# Designing a minibinder against a VapC family toxin

The chemical problem at this site is that grease and charge sit side by side. The target, a type II toxin-antitoxin system VapC family toxin from Bryobacterales, presents aromatic and aliphatic side chains interspersed with aspartates and glutamates. A binder has to cover the former without stripping water from the latter and leaving them unpartnered.

The target sequence: MQAFVLDVSACLPWCFEDEFSPLADQALDWAAEGSTLHFPAIWPLEIGNALHQAVRRQRITQEQAGRFLQELGNFLFHIHPPPDLFKLPTLLDLSRRHGLTVYDAAYLDLAMRLALPVATQDEALIRACTGVNVPLVGPTALPPE

The starting design, a helical minibinder of 73 residues: QRIRLPPDSYPAKYLYKRVYRDARRVLPYAEERGATDDQLRFLRSIMRRAERREGDPFDLRDELEDFYDRVFR

This is the structural model for those sequences.
Amino acid sequence: MQAFVLDVSACLPWCFEDEFSPLADQALDWAAEGSTLHFPAIWPLEIGNALHQAVRRQRITQEQAGRFLQELGNFLFHIHPPPDLFKLPTLLDLSRRHGLTVYDAAYLDLAMRLALPVATQDEALIRACTGVNVPLVGPTALPPE
Amino acid sequence: QRIRLPPDSYPAKYLYKRVYRDARRVLPYAEERGATDDQLRFLRSIMRRAERREGDPFDLRDELEDFYDRVFR
């Protein structure tokens, strides 16, 4: 049974008719095979904002956004609680050392604490994960070379 | 074990599109590799079912992986 930390950029393509992402392909395969999806506390707000912007741009309707959120409930997932004030200095330090927003540092911190890979298309988070040897979820290759 | 996705769900629709795209991309290489008429018919059946969203999309993905293994490995 696999587990990984999932960023919005790795699952949001599932919602759109015109997007393909090798990372989203791999994340979907793992999620559907029963892998547990791990999220920092900021993630629900991030996915909510991404869907709100997609509705505003008329890429999807409000009803479609709501249905997508319900459908995500079919997966096994764990949304982790926010850090308390005593943990914030650790996140601030991680942000400073890796040039991350505190929100991105929450993803890195979670992955480090759980010893889990991260699925993300965010370049800053990718560089930070590489720098501290947190594995990245990679795409599954099916097409011929 | 495997999560069952409703076939009308967005993740399922994404997977159908992926299977169709990958099968379509593999077809000319399978022809070059000398795949049999039965093998090509099977691949085209995968493509048709994915396009029509018929059957479990994970089963279609597994069928495509099996096809790939038989023809290219």

The structures and binding effects described here, however plausible, are computed and have not been measured. Each round mutates the best design so far and is judged against it.

## Round 1

With the starting design as the baseline, arginine 61 to leucine leaves predicted affinity about level. From the binder's third helix, Arg61 forms salt bridges with target Asp29 and Glu33, whereas leucine only grazes Asp29. These bridges seem dispensable, perhaps because water competes for them. We keep arginine.

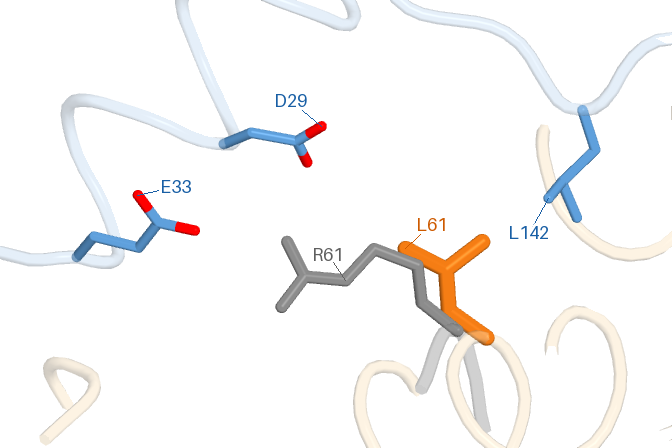
Arginine 61 to leucine near target Asp29 and Glu33, with the old side chain gray, the new one orange and target residues blue. Each close-up shows one of several predicted models, with close polar atoms joined by dashes; the description keeps to bonds found in a majority of the models.

## Round 2

Leucine 5 to lysine makes for a far poorer binder in the prediction. Leu5, in the binder's N-terminal loop, rests against target Phe75, and the lysine variant cannot be placed on the target with confidence. I infer that this greasy patch tolerates a charge badly. Leucine stays.

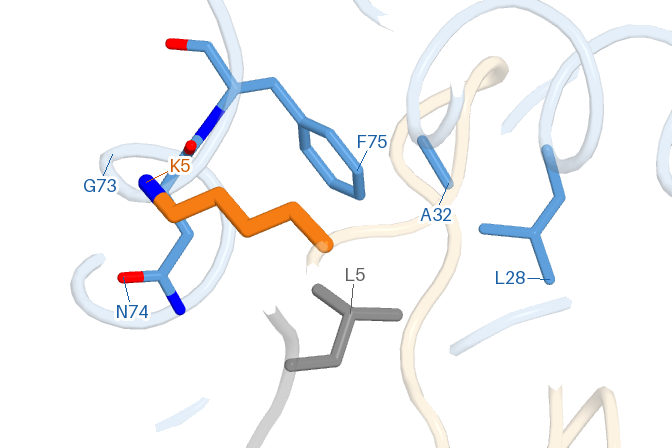
Leucine 5 to lysine, overlaid on the earlier pose, near target Leu28, Ala32 and Phe75.

## Round 3

Arginine 53 to threonine is probably a neutral change for modelled binding. This binder loop position only brushes target Glu17 as arginine and makes no lasting contact as threonine, so there appears to be little to lose. The mutation is not taken up.

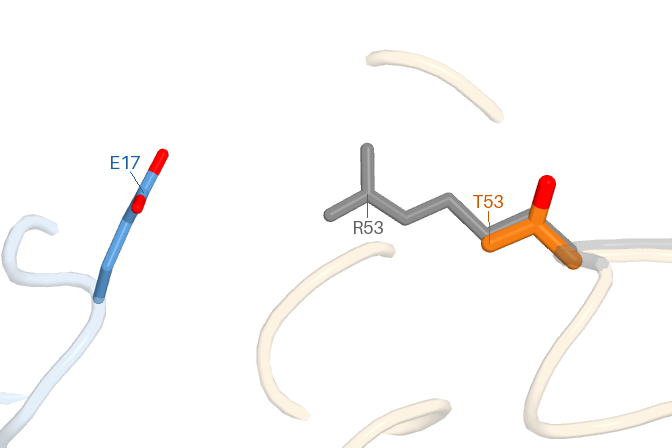
Arginine 53 to threonine beside target Glu17.

## Round 4

Next comes tyrosine 29 to phenylalanine, and predicted binding holds. Either ring, projecting from the binder's first helix, lies against Pro144 in the target's C-terminal tail. The hydroxyl apparently adds little to that contact, and we stay with tyrosine.

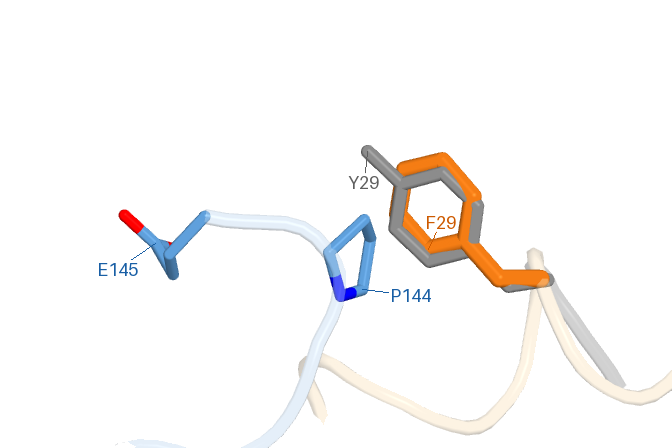
Tyrosine 29 to phenylalanine near target Pro144 and Glu145.

## Round 5

Predicted affinity for the phenylalanine 58 to glutamine variant goes up. In the binder's third helix, Phe58 leans on target Ala32, while glutamine hydrogen-bonds to that residue's backbone. Binder Arg2 also gains a salt bridge with target Glu33, and binder Leu5 reaches Ala32. An amide plausibly suits this polar helix end better than a ring does. This becomes the best design so far.

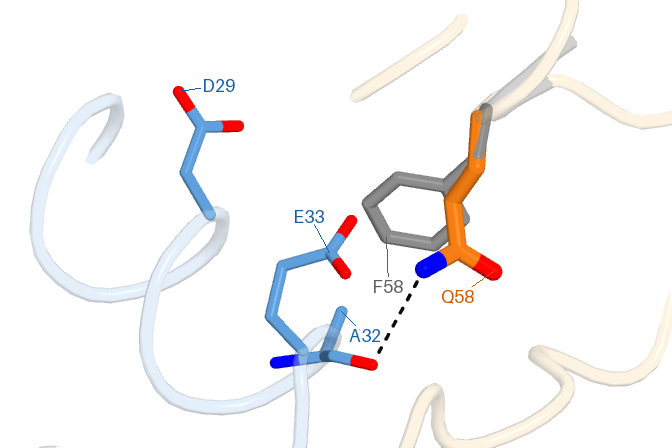
Phenylalanine 58 to glutamine near target Asp29, Ala32 and Glu33.

## Round 6

For tyrosine 68 to leucine, the computed verdict is no real difference. Tyr68, in the binder's third helix, covers target Leu142 and Pro143, and leucine retains only Pro143. A smaller nonpolar contact with the tail seems sufficient, but it brings no advantage, so tyrosine remains.

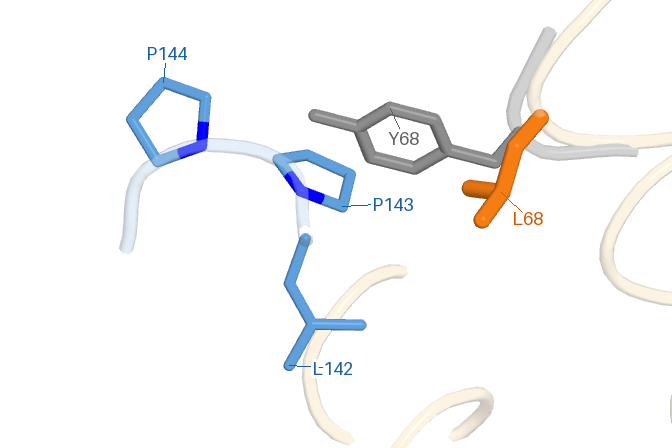
Tyrosine 68 to leucine near target Leu142, Pro143 and Pro144.

## Round 7

Together, glutamine 1 to arginine, serine 9 to proline and phenylalanine 72 to tyrosine lower predicted affinity sharply. No reliable pose emerges. Beforehand, binder Gln1 only skims the target around Glu33, Phe72 has no stable contact, and Ser9 sits against target Glu71. Proline could distort the entry to the binder's first helix, but it is not tested alone. All three are dropped.

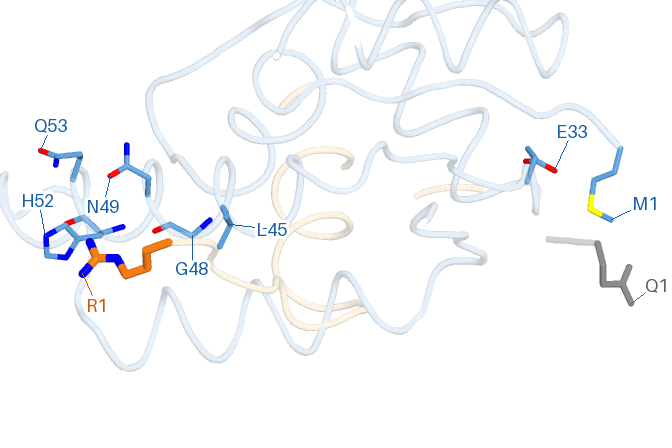
Glutamine 1 to arginine, overlaid on the earlier pose, near target Met1 and Glu33.

## Round 8

Relative to the best design so far, tyrosine 14 to glutamine, arginine 21 to lysine and tyrosine 29 to glutamine give a much poorer predicted binder. All lie in the binder's first helix. Tyr14 packs against target Pro13, Trp14, Ala24, Asp25 and Leu28, and hydrogen-bonds to Asp25 and the Ser21 backbone. Glutamine keeps only the packing with Trp14 and Leu28.

Binder Lys21 still touches target Phe20 but lacks arginine's salt bridge to Asp25, and binder Gln29 lets go of target Pro144. Leaving Asp25 without two of its partners may be costly, though the mutations cannot be separated. None is kept.

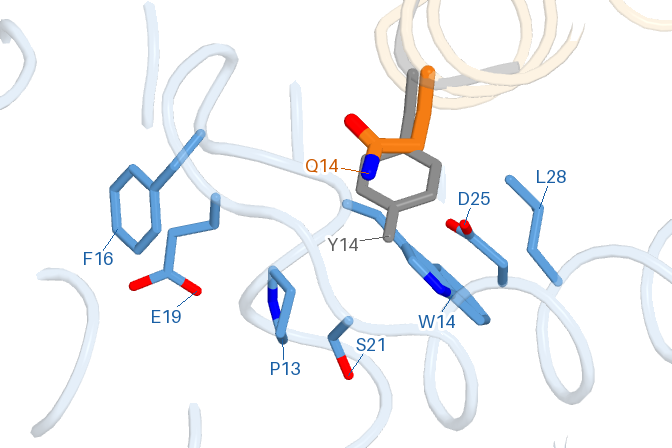
Tyrosine 14 to glutamine among target Pro13, Trp14, Ser21, Asp25 and Leu28.

## Round 9

Arginine 2 to leucine, arginine 21 to lysine and tyrosine 68 to leucine probably make a worse binder, according to the prediction. The binder loses the salt bridges from Arg2 to target Glu33 and from Arg21 to target Asp25, and Leu68 hardly reaches target Leu142. Since Leu68 is neutral alone, I suspect the lost bridges, singly or together. We discard the set.

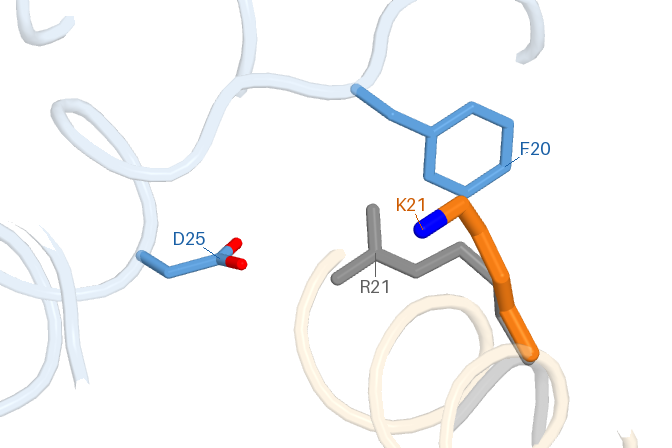
Arginine 21 to lysine near target Phe20 and Asp25.

## Round 10

With tyrosine 14 to asparagine, predicted binding worsens greatly. The variant has no trustworthy pose, so I cannot describe its contacts. Asparagine is presumably too short to fill the space by target Pro13 and Trp14 while also reaching the polar partners around Asp25. Tyrosine stays for the next round.

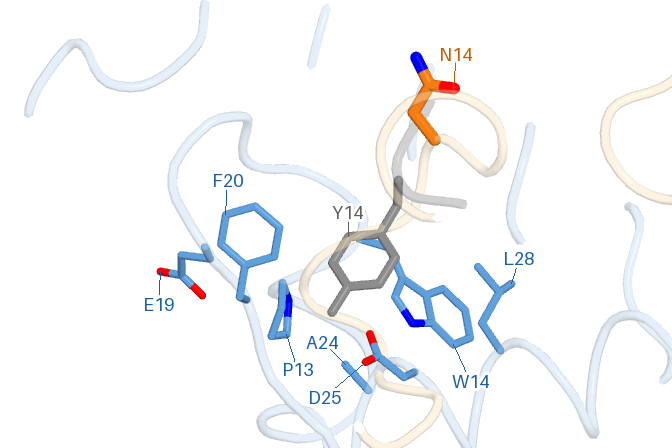
Tyrosine 14 to asparagine, overlaid on the earlier pose, near target Pro13, Trp14, Asp25 and Leu28.

## Round 11

Predicted affinity for the variant combining tyrosine 10 to methionine, tyrosine 14 to arginine and tyrosine 29 to valine goes down. Tyr10, in the binder's first helix, packs against target Cys15, Gln64, Arg67 and Phe68 and hydrogen-bonds to Gln64. Methionine keeps Phe68 but shifts toward target Trp14, Glu71 and Phe75.

Binder Arg14 forms a salt bridge with target Asp25 and hydrogen bonds to the nearby backbone. Meanwhile binder Val29 loses the target's tail, and binder Ile3 loses its backbone hydrogen bond with target Ala32. These mixed changes do not identify a cause, and the combination is set aside.

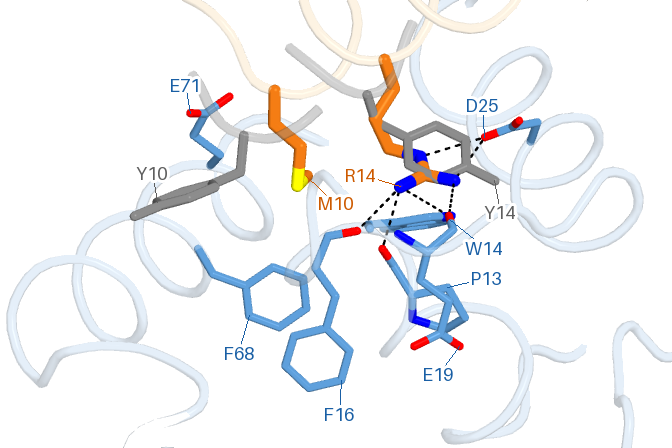
Tyrosine 14 to arginine and tyrosine 10 to methionine near target Trp14, Asp25, Phe68 and Glu71.

## Round 12

For tyrosine 14 to arginine on its own, the computed verdict is far better. Arginine preserves the packing against target Pro13 and Trp14 and turns the hydrogen bond with Asp25 into a salt bridge. It also bonds to the backbone of target Pro13, Phe16, Glu19 and Ser21, where tyrosine reaches only Ser21. Binder Lys17 trades its backbone bonds for salt bridges with target Glu17 and Asp18.

I read this as a pocket lined with carbonyl oxygens, well suited to a guanidinium group on a long stem. The loss in round 11 therefore seems to come from one or both accompanying mutations. Arg14 is carried forward.

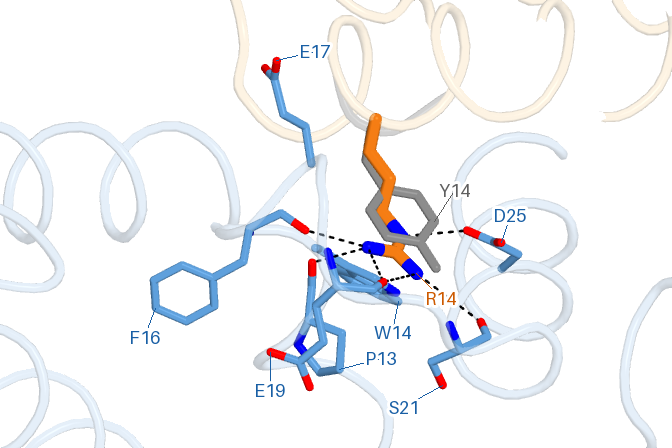
Tyrosine 14 to arginine among target Pro13, Trp14, Phe16, Glu19, Ser21 and Asp25.

## Round 13

Against this baseline, tyrosine 10 to phenylalanine, arginine 52 to asparagine and glutamate 65 to valine lower predicted affinity. Binder Phe10 lacks tyrosine's hydrogen bonds to target Gln64 and Arg67 and moves toward Trp14, Leu72 and Phe75, while binder Leu5 loses target Phe75. Binder position 52 makes no lasting contact either way, and Val65 removes a like-charge approach to target Asp29. The shifted packing might be responsible, but nothing isolates it. None is retained.

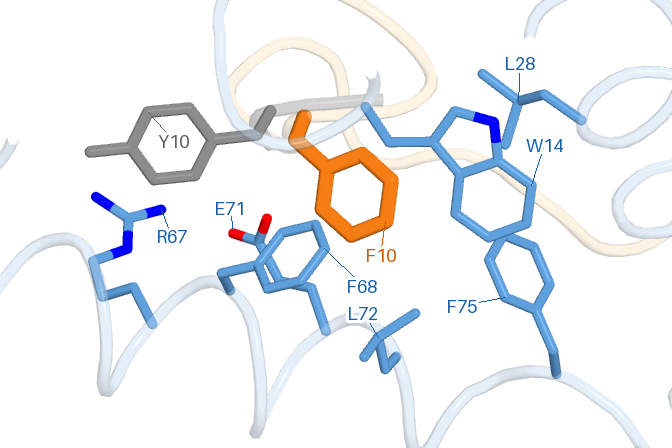
Tyrosine 10 to phenylalanine near target Trp14, Phe68, Leu72 and Phe75.

## Round 14

Isoleucine 3 to methionine, proline 11 to tyrosine and leucine 64 to tryptophan yield a far poorer binder in the model. Binder Met3 preserves the backbone hydrogen bond with target Ala32 but loses Gly34. Binder Pro11 fits against target Leu28, Glu71 and Phe75, whereas tyrosine touches only Leu28. In the third helix, binder Trp64 gives up leucine's contact with target Leu142. Extra bulk seems to spoil the fit, and the set is dropped.

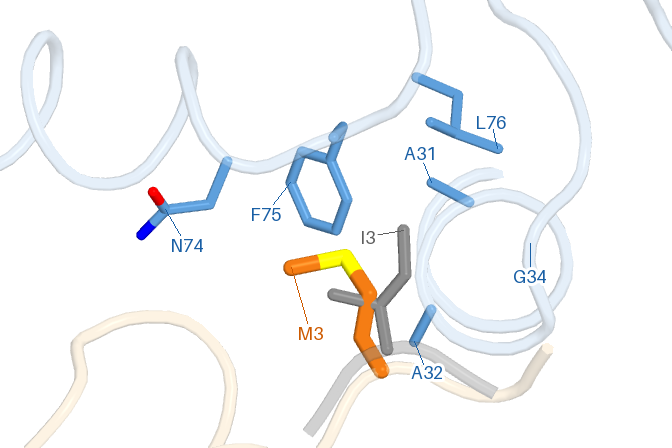
Isoleucine 3 to methionine near target Ala32, Gly34 and Phe75.

## Round 15

Tyrosine 10 to phenylalanine, proline 28 to aspartate and aspartate 56 to alanine probably give a better binder, by the prediction. Binder Phe10 again lacks the hydroxyl's hydrogen bonds, but this time stays against target Cys15, Gln64 and Phe68. Binder Lys13 gains a salt bridge with target Glu17.

Binder positions 28 and 56 make no stable target contact before or after, so any effect of theirs is presumably indirect. Phe10 now appears in both a loss and a gain and cannot claim the credit. All three are carried forward.

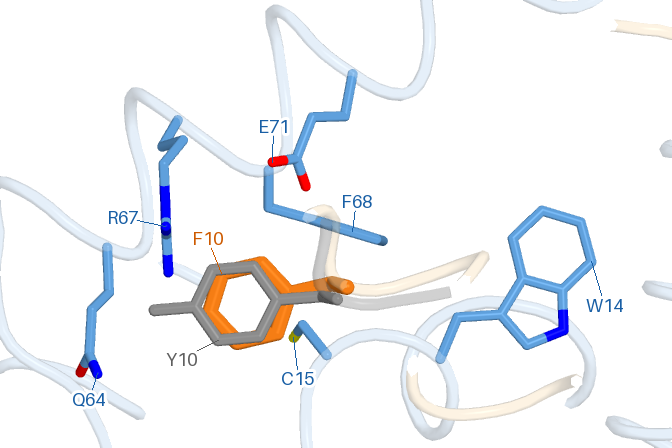
Tyrosine 10 to phenylalanine near target Cys15, Gln64 and Phe68.

## Round 16

With arginine 4 to tyrosine, arginine 14 to tyrosine and aspartate 22 to glutamate, predicted binding worsens greatly. Binder position 4 has no lasting contact either way, and binder Glu22 gains a hydrogen bond to the backbone of target Leu142. Restoring binder Tyr14 forfeits the salt bridge with target Asp25 and the bonds to the Pro13, Phe16 and Glu19 backbone. Given round 12, that is the likeliest cause. We keep none of them.

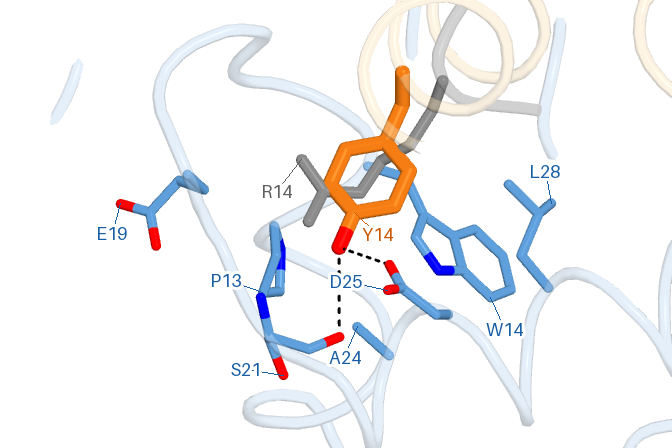
Arginine 14 to tyrosine near target Pro13, Trp14, Glu19 and Asp25.

## Round 17

Predicted affinity for the lysine 13 to arginine variant stays about the same. Both side chains reach from the binder's first helix to form a salt bridge with target Glu17, so either cation appears to serve. Lysine remains.

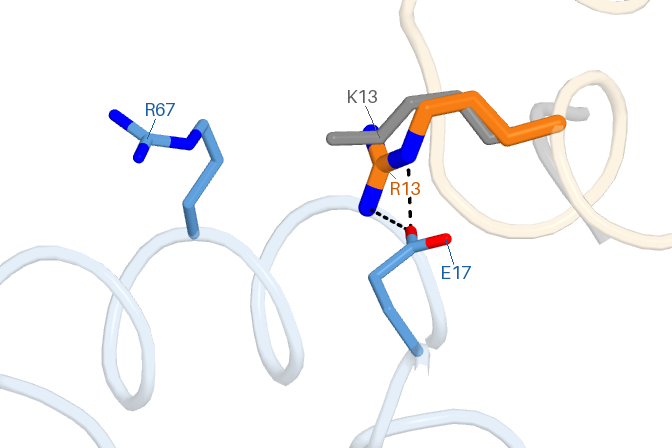
Lysine 13 to arginine near target Glu17 and Arg67.

## The final design

The best design overall comes from round 15 and carries Phe10, Arg14, Asp28, Ala56 and Gln58. Its interface is modelled with confidence, and it is predicted to bind far better than the starting design.

The final sequence: QRIRLPPDSFPAKRLYKRVYRDARRVLDYAEERGATDDQLRFLRSIMRRAERREGAPQDLRDELEDFYDRVFR

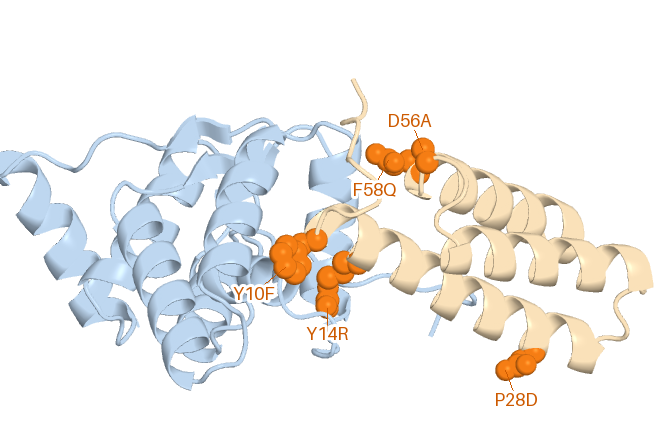
The final complex, with the target pale blue, the binder pale orange and side chains that differ from the start as orange spheres.

## What this target wants

Above all, the predictions favor arginine at binder position 14, where one side chain packs against target Trp14, pairs with Asp25 and bonds to the surrounding backbone. Tyrosine is predicted to do much less well, and the shorter amides appear only in much poorer variants. Around it, the favored design meets target Glu17 with Lys13 and Lys17, Asp29 with Arg18, Asp25 with Arg21 and Glu33 with Arg2. Salt bridges are not equally valuable, however, since those of binder Arg61 can go with little predicted effect.

On the greasy side, the predictions favor keeping binder Ile3, Leu5 and Pro11 against target Phe75, and an aromatic ring at position 10 against target Phe68, although that preference is never tested alone. At binder position 58 they favor glutamine, bonded to the backbone of target Ala32. Nonpolar contact with the target's tail tolerates modest changes at binder positions 29 and 68.

The clearest things to avoid are lysine at binder position 5 and a short side chain at 14. Proline at 9, lysine at 21 and bulky rings at 11 or 64 also deserve caution, though they are predicted to fare badly only in combination with other mutations.